# Editing an antibody Fv against a Chloroflexota pentapeptide repeat-containing protein

Target (residues unprefixed): MTTVLITACGPNYDAINGCEIDAKTKCPKVDLSEAVLIEANLSQGDLSGANLSQTDLSGANLIYTDLREANLTDANLTGADLMGADLRDANLTRTNLTGAGYNKFTQFPEGFDVKEAGMSWNGGTAAK

Starting Fv (heavy chain H:, light chain L:, each numbered sequentially): VH: EVQLLESGPGLVKPSQTLSLTCTVSGGSISSDGYYWSWIRQHPGKGLEWIGYIRYDGSTNYNPSLKSRVAMSVDTSKNQFSLTLSSVTAADTAVYYCARARVGRRVFDIWGQGTLVTVSS VL: DIQMTQSPSSLSASVGDRVTIACRASQSVFRFVNWYQQKPGKAPKLLIYAAYILASGVPSRFSGSGSGTDFTLTISSVRPEDFATYFCQQSRSYPRTFGQGTKVDIK

All structures and binding outcomes here were computed, and none was measured.

## H:tyrosine 35 to tryptophan, H:tyrosine 52 to aspartate, L:phenylalanine 32 to methionine

What these edits did to predicted binding was weaken it greatly. H:Tyr35 had hydrogen-bonded to Asp14, H:Tyr52 had grazed it, and L:Phe32 had packed against Pro11, Tyr13, Val36 and Ile38. No reliable pose emerged, perhaps partly because the new aspartate repelled Asp14. The starting design remained the running best.

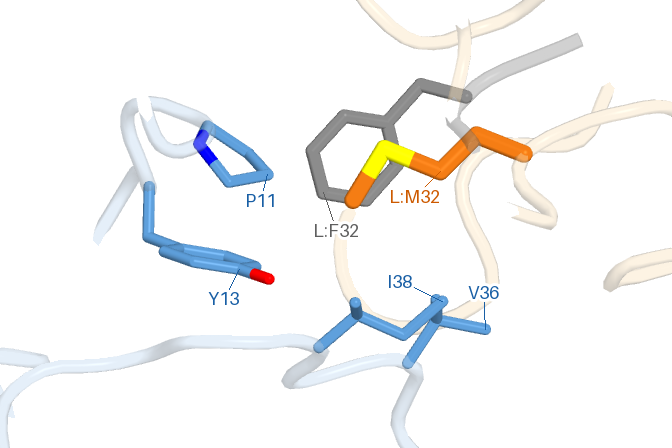
L:phenylalanine 32 to methionine, old side chain gray and new orange, with target Pro11, Tyr13, Val36 and Ile38 in blue. Only one of the repeated predictions is pictured each time, with dashes for its possible hydrogen bonds; the text goes by what most predictions agree on, which may be fewer bonds.

## H:tyrosine 35 to arginine, H:tyrosine 52 to arginine, L:tyrosine 52 to lysine

What these edits produced was much weaker predicted binding, and they were dropped. Positive charges near Asp14 and Asp56 looked complementary, but they replaced tyrosines that supplied hydrogen bonds to both and to Asn76. No compensating salt bridge could be confidently modelled.

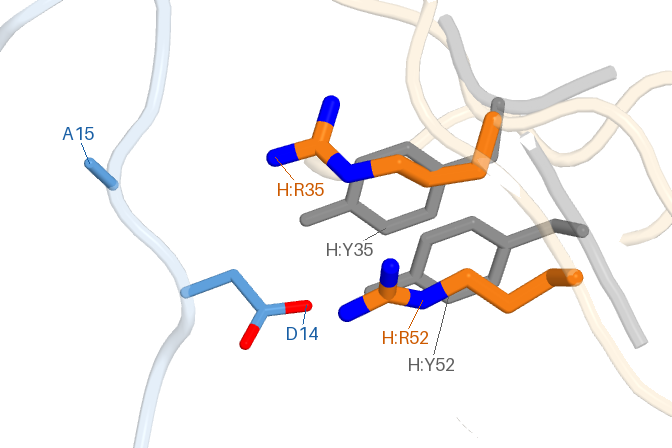
H:tyrosines 35 and 52 to arginine, beside Asp14 and Ala15.

## H:arginine 104 to tyrosine, L:arginine 31 to glycine, L:phenylalanine 32 to glycine

Once these edits were made, the modelled interaction was severely undermined, and none was kept. H:Arg104 had formed a salt bridge with Glu34, while L:Arg31 had contacted Ile38 and Ser58. The new pose was uncertain, but two glycines probably left the hydrophobic patch around Ile38 uncovered.

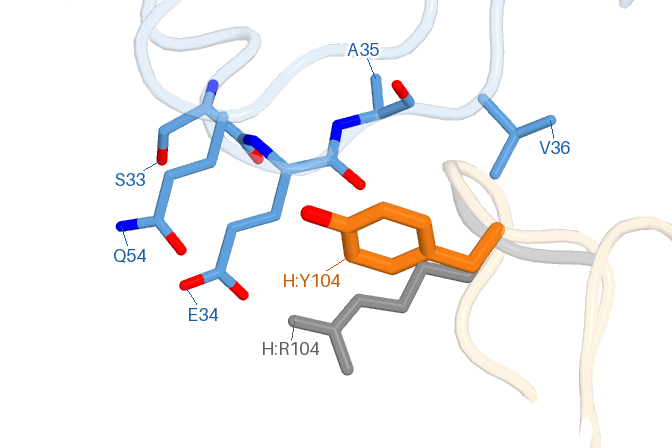
H:arginine 104 to tyrosine near Glu34 and Val36, overlaid on the earlier pose.

## H:arginine 104 to asparagine, H:arginine 105 to lysine, L:tyrosine 49 to tryptophan

For this variant, predicted affinity fell sharply, and the running best stood. H:Arg105 had bonded to the Asn12 backbone and leaned on Tyr13, while L:Tyr49 had rested against Val36. Tryptophan may have crowded Val36, though no dependable structure showed it.

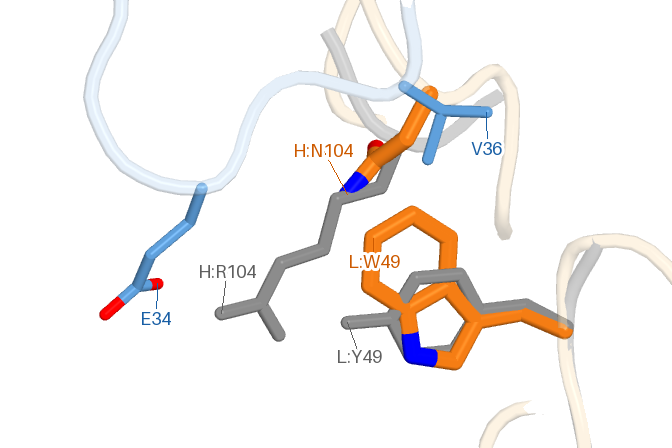
L:tyrosine 49 to tryptophan and H:arginine 104 to asparagine near Glu34 and Val36, overlaid on the earlier pose.

## H:arginine 104 to histidine, H:arginine 105 to valine, L:phenylalanine 30 to tyrosine

Set against the running best, this variant was far inferior in predicted binding and was discarded. L:Phe30 had covered Gly10 and Pro11. Tyrosine retained a ring, but valine lacked arginine's reach toward Asn12 and Tyr13, one possible reason the pose became uncertain.

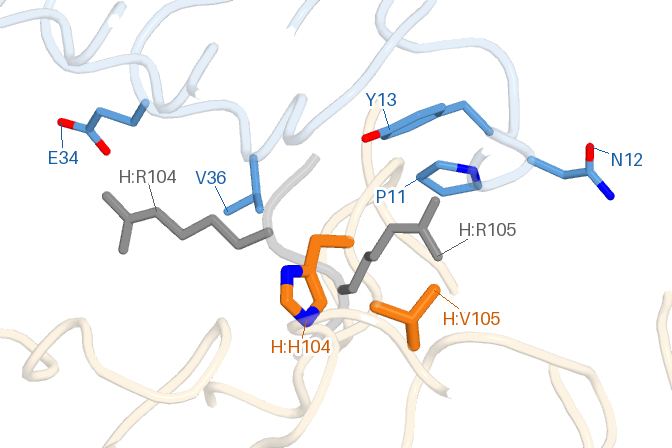
H:arginine 104 to histidine and H:arginine 105 to valine near Tyr13 and Glu34, overlaid on the earlier pose.

## H:tyrosine 35 to serine, L:phenylalanine 30 to leucine, L:alanine 50 to histidine

This variant was predicted to engage the target far less strongly than the running best, and was set aside. Two rings that had contacted Asp14, Gly10 and Pro11 were gone. Histidine may also have been too bulky where L:Ala50 had met Val36, though its placement was unresolved.

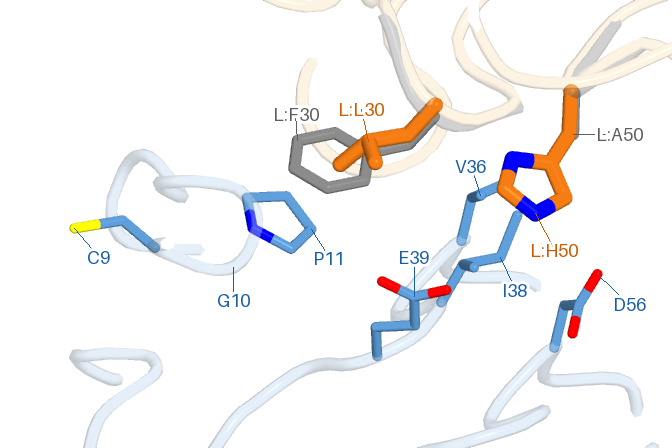
L:phenylalanine 30 to leucine and L:alanine 50 to histidine near Pro11 and Val36, overlaid on the earlier pose.

## H:glycine 33 to tyrosine, H:valine 102 to threonine, L:phenylalanine 32 to aspartate

What these edits did to computed binding was weaken it severely, so they were dropped. Both heavy-chain residues had only brushed the target. No trustworthy pose resulted, plausibly because burying aspartate against Pro11, Val36 and Ile38 would strip water from a charge.

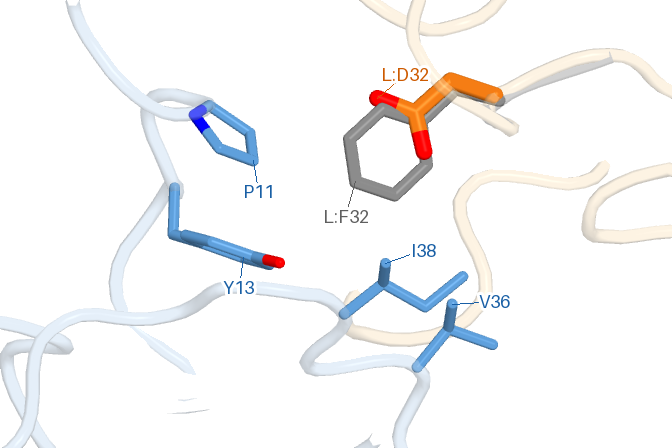
L:phenylalanine 32 to aspartate near Pro11, Tyr13, Val36 and Ile38, overlaid on the earlier pose.

## H:arginine 101 to asparagine, H:valine 102 to arginine, L:phenylalanine 32 to leucine

These edits produced far weaker predicted binding and were not kept. Neutral asparagine could not reproduce the salt bridge from H:Arg101 to Glu34. With three edits and no reliable pose, that remained only a candidate explanation.

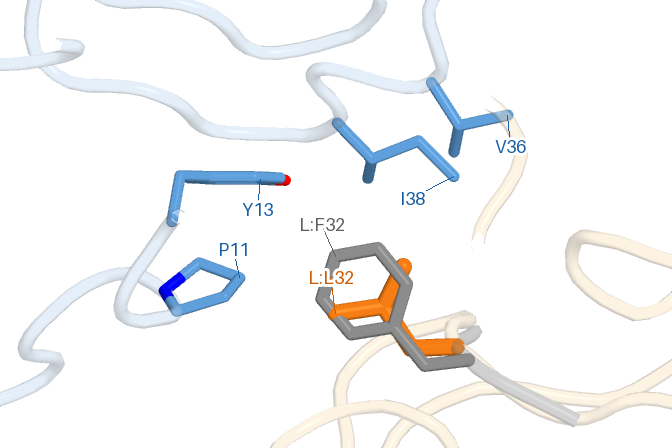
L:phenylalanine 32 to leucine, beside Pro11, Tyr13, Val36 and Ile38.

## H:tyrosine 35 to threonine, L:phenylalanine 32 to alanine, L:isoleucine 53 to arginine

Once these edits were made, the predicted interaction was greatly undermined, and the running best stood. L:Ile53 had skimmed Asp56, a plausible partner for arginine. New contacts were unresolved, but alanine probably surrendered most of L:Phe32's hydrophobic packing.

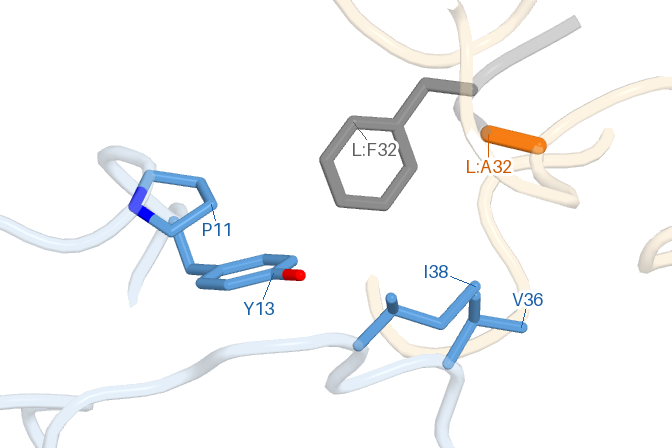
L:phenylalanine 32 to alanine, beside Pro11, Tyr13, Val36 and Ile38.

## H:tyrosine 52 to asparagine, H:arginine 104 to glutamine, L:tyrosine 52 to glycine

For this variant, computed affinity fell steeply, and nothing was carried forward. The edits removed a charge facing Glu34 and the side chain bonded to Asp56 and Asn76. No convincing pose showed which loss mattered.

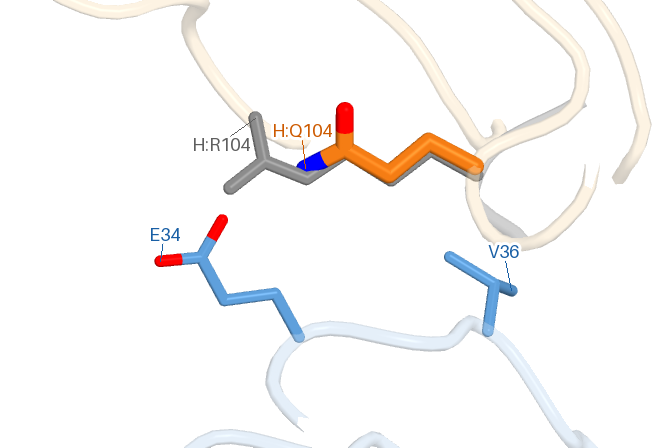
H:arginine 104 to glutamine, beside Glu34 and Val36.

## H:glycine 103 to tyrosine, L:phenylalanine 32 to leucine, L:tyrosine 49 to leucine

Against the running best, this variant's predicted binding was far inferior, and it was discarded. All three original residues had contacted Val36, H:Gly103 through a hydrogen bond between backbones. A bulky tyrosine may have blocked that close approach, though the pose was uncertain.

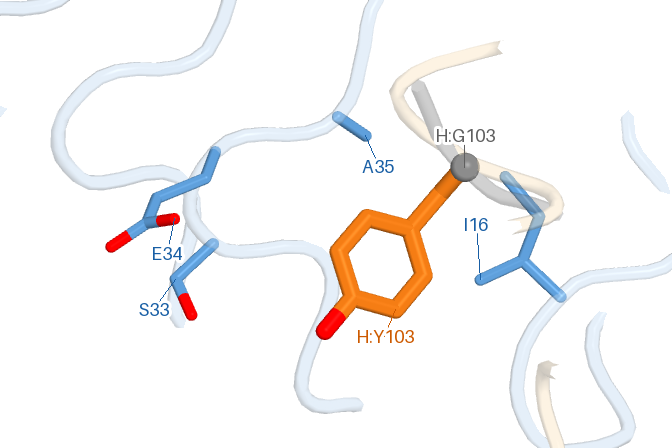
H:glycine 103 to tyrosine, beside Ile16, Ser33, Glu34 and Ala35.

## H:arginine 101 to methionine, H:arginine 104 to tyrosine, L:phenylalanine 32 to glycine

This variant engaged the target much less strongly in the predictions and was dropped. It lacked both arginines that had paired with Glu34, as well as the ring on the hydrophobic patch. Together, those losses may explain why no clear pose emerged.

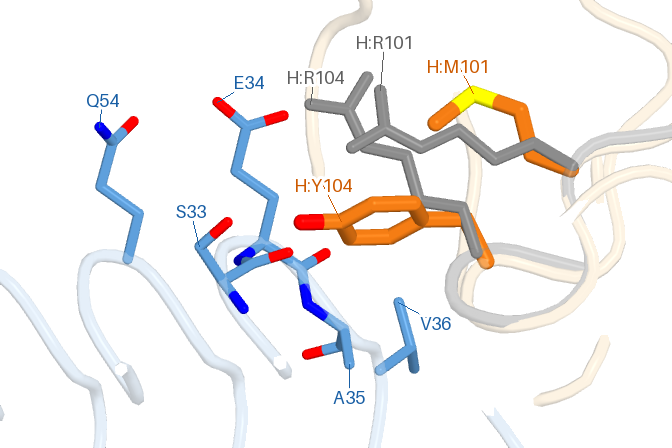
H:arginine 104 to tyrosine and H:arginine 101 to methionine near Glu34, overlaid on the earlier pose.

## H:valine 102 to lysine, H:arginine 105 to histidine, L:phenylalanine 32 to leucine

What these edits did to predicted binding was strengthen it, making this the running best. L:Leu32 kept Pro11 and Tyr13 but released Val36 and Ile38. H:His105 retained Tyr13, packed against Val36 and bonded to its backbone instead of Asn12's, possibly compensating for the smaller leucine. H:Lys102 only grazed Ala15.

Elsewhere, L:Phe30 reached Glu39, L:Arg92 bonded to the Cys9 backbone, and L:Tyr52 lost its Asp56 bond. The same leucine had appeared in two much poorer variants, so the accompanying edits evidently mattered.

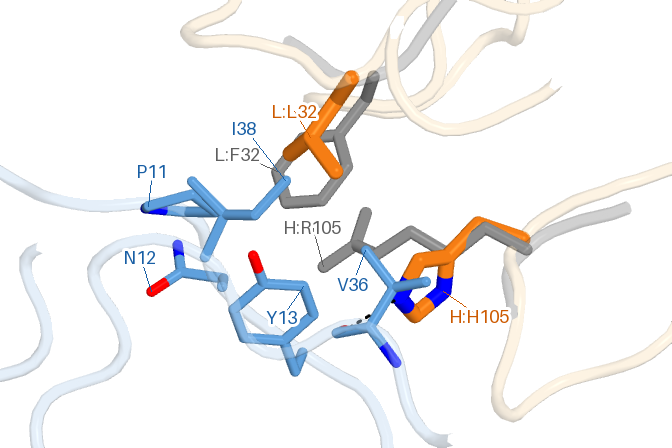
L:phenylalanine 32 to leucine and H:arginine 105 to histidine, beside Pro11, Tyr13 and Val36.

## H:tyrosine 35 to asparagine, H:arginine 104 to leucine, L:phenylalanine 30 to serine

What these edits produced was tighter predicted binding, and all three joined the running best. L:Ser30 traded packing against Gly10, Pro11 and Glu39 for a hydrogen bond to Glu39, a natural partner for a hydroxyl. H:Asn35 kept the Asp14 hydrogen bond without the ring's packing. H:Leu104 merely brushed Glu34 and Val36, suggesting the former salt bridge was dispensable here.

Asp14 gained a salt bridge from H:Arg54 and packing from H:Lys102. L:Arg92 settled against Pro11, while L:Ala50 left Val36.

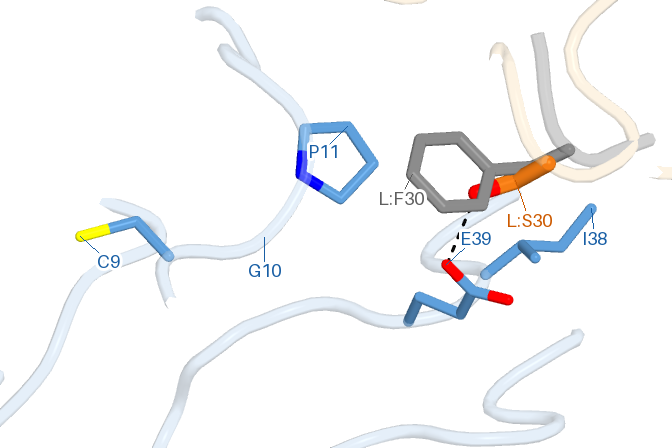
L:phenylalanine 30 to serine, beside Gly10, Pro11 and Glu39.

## H:tyrosine 52 to phenylalanine, H:arginine 54 to asparagine, L:isoleucine 53 to arginine

Once these edits were made, the modelled interaction was strengthened, and all were carried forward. L:Arg53 formed a salt bridge with Asp56 where isoleucine had made no lasting contact. H:Asn54 gave up the bridge to Asp14, which H:Phe52, like the tyrosine, only skimmed.

L:Ala50 regained Val36, while hydrogen bonds from H:Asn35 to Asp14 and from H:Lys102 to the Ala15 backbone disappeared. The new charge pair may have outweighed these losses, but no variant isolated it.

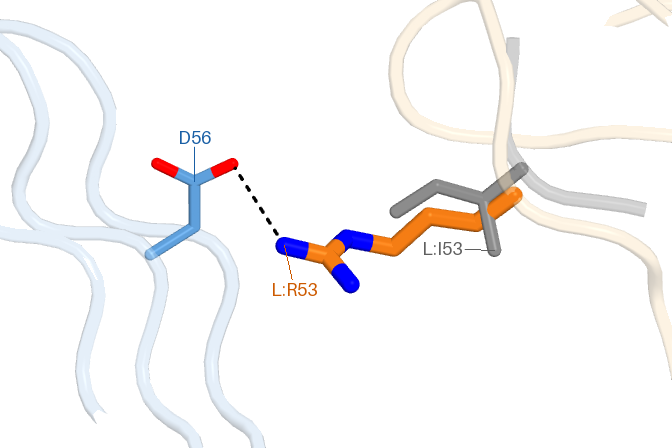
L:isoleucine 53 to arginine, beside Asp56.

## H:leucine 104 to valine, L:tyrosine 49 to valine, L:arginine 96 to leucine

For this variant, predicted affinity fell far below the running best, and the edits were dropped. H:Leu104 had made only glancing contacts, as had L:Arg96 with Asn12 and Asp14. Valine was perhaps too short to replace L:Tyr49 against Val36, though no reliable pose confirmed this.

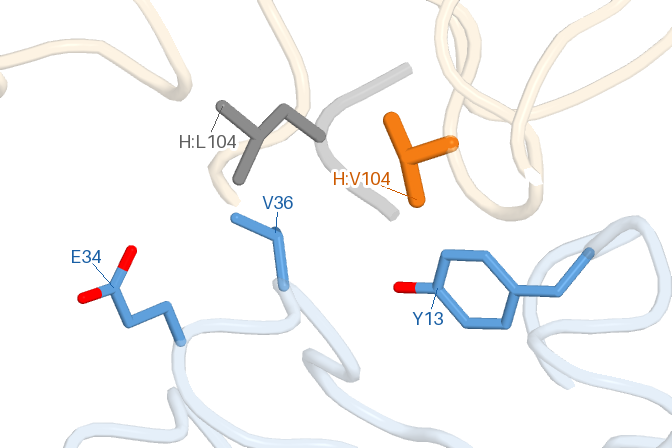
H:leucine 104 to valine near Tyr13, Glu34 and Val36, overlaid on the earlier pose.

## The resulting design and the target's preferences

The overall best carried H:Asn35, H:Phe52, H:Asn54, H:Lys102, H:Leu104, H:His105, L:Ser30, L:Leu32 and L:Arg53. It had a confidently modelled interface and far better predicted binding than the start.

Final sequence: VH: EVQLLESGPGLVKPSQTLSLTCTVSGGSISSDGYNWSWIRQHPGKGLEWIGFINYDGSTNYNPSLKSRVAMSVDTSKNQFSLTLSSVTAADTAVYYCARARKGLHVFDIWGQGTLVTVSS VL: DIQMTQSPSSLSASVGDRVTIACRASQSVSRLVNWYQQKPGKAPKLLIYAAYRLASGVPSRFSGSGSGTDFTLTISSVRPEDFATYFCQQSRSYPRTFGQGTKVDIK

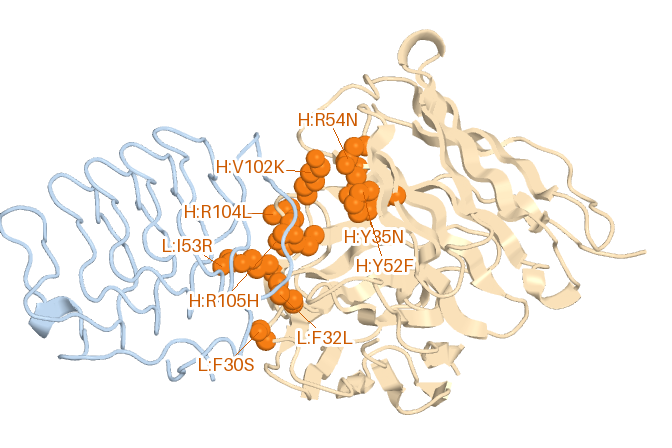
The final complex, target pale blue and binder pale orange, with side chains differing from the start as orange spheres.

The predictions favored covering Pro11, Tyr13 and Val36 with nonpolar or ring-bearing side chains: L:Leu32, H:His105, L:Tyr49 and a small L:Ala50. Around these, they favored positive charges facing acids, with H:Arg101 at Glu34 and both L:Arg31 and L:Arg53 at Asp56. Hydroxyl-bearing L:Ser30 and L:Tyr94 met Glu39 and Asp14, while H:Gly103, H:His105 and L:Arg92 bonded to the target's backbone.

They disfavored variants that removed H:Arg101, enlarged H:Gly103 or L:Ala50, replaced L:Tyr49, or put a tiny or acidic residue at L:32. Because every variant combined three edits, each of these preferences remained an inference.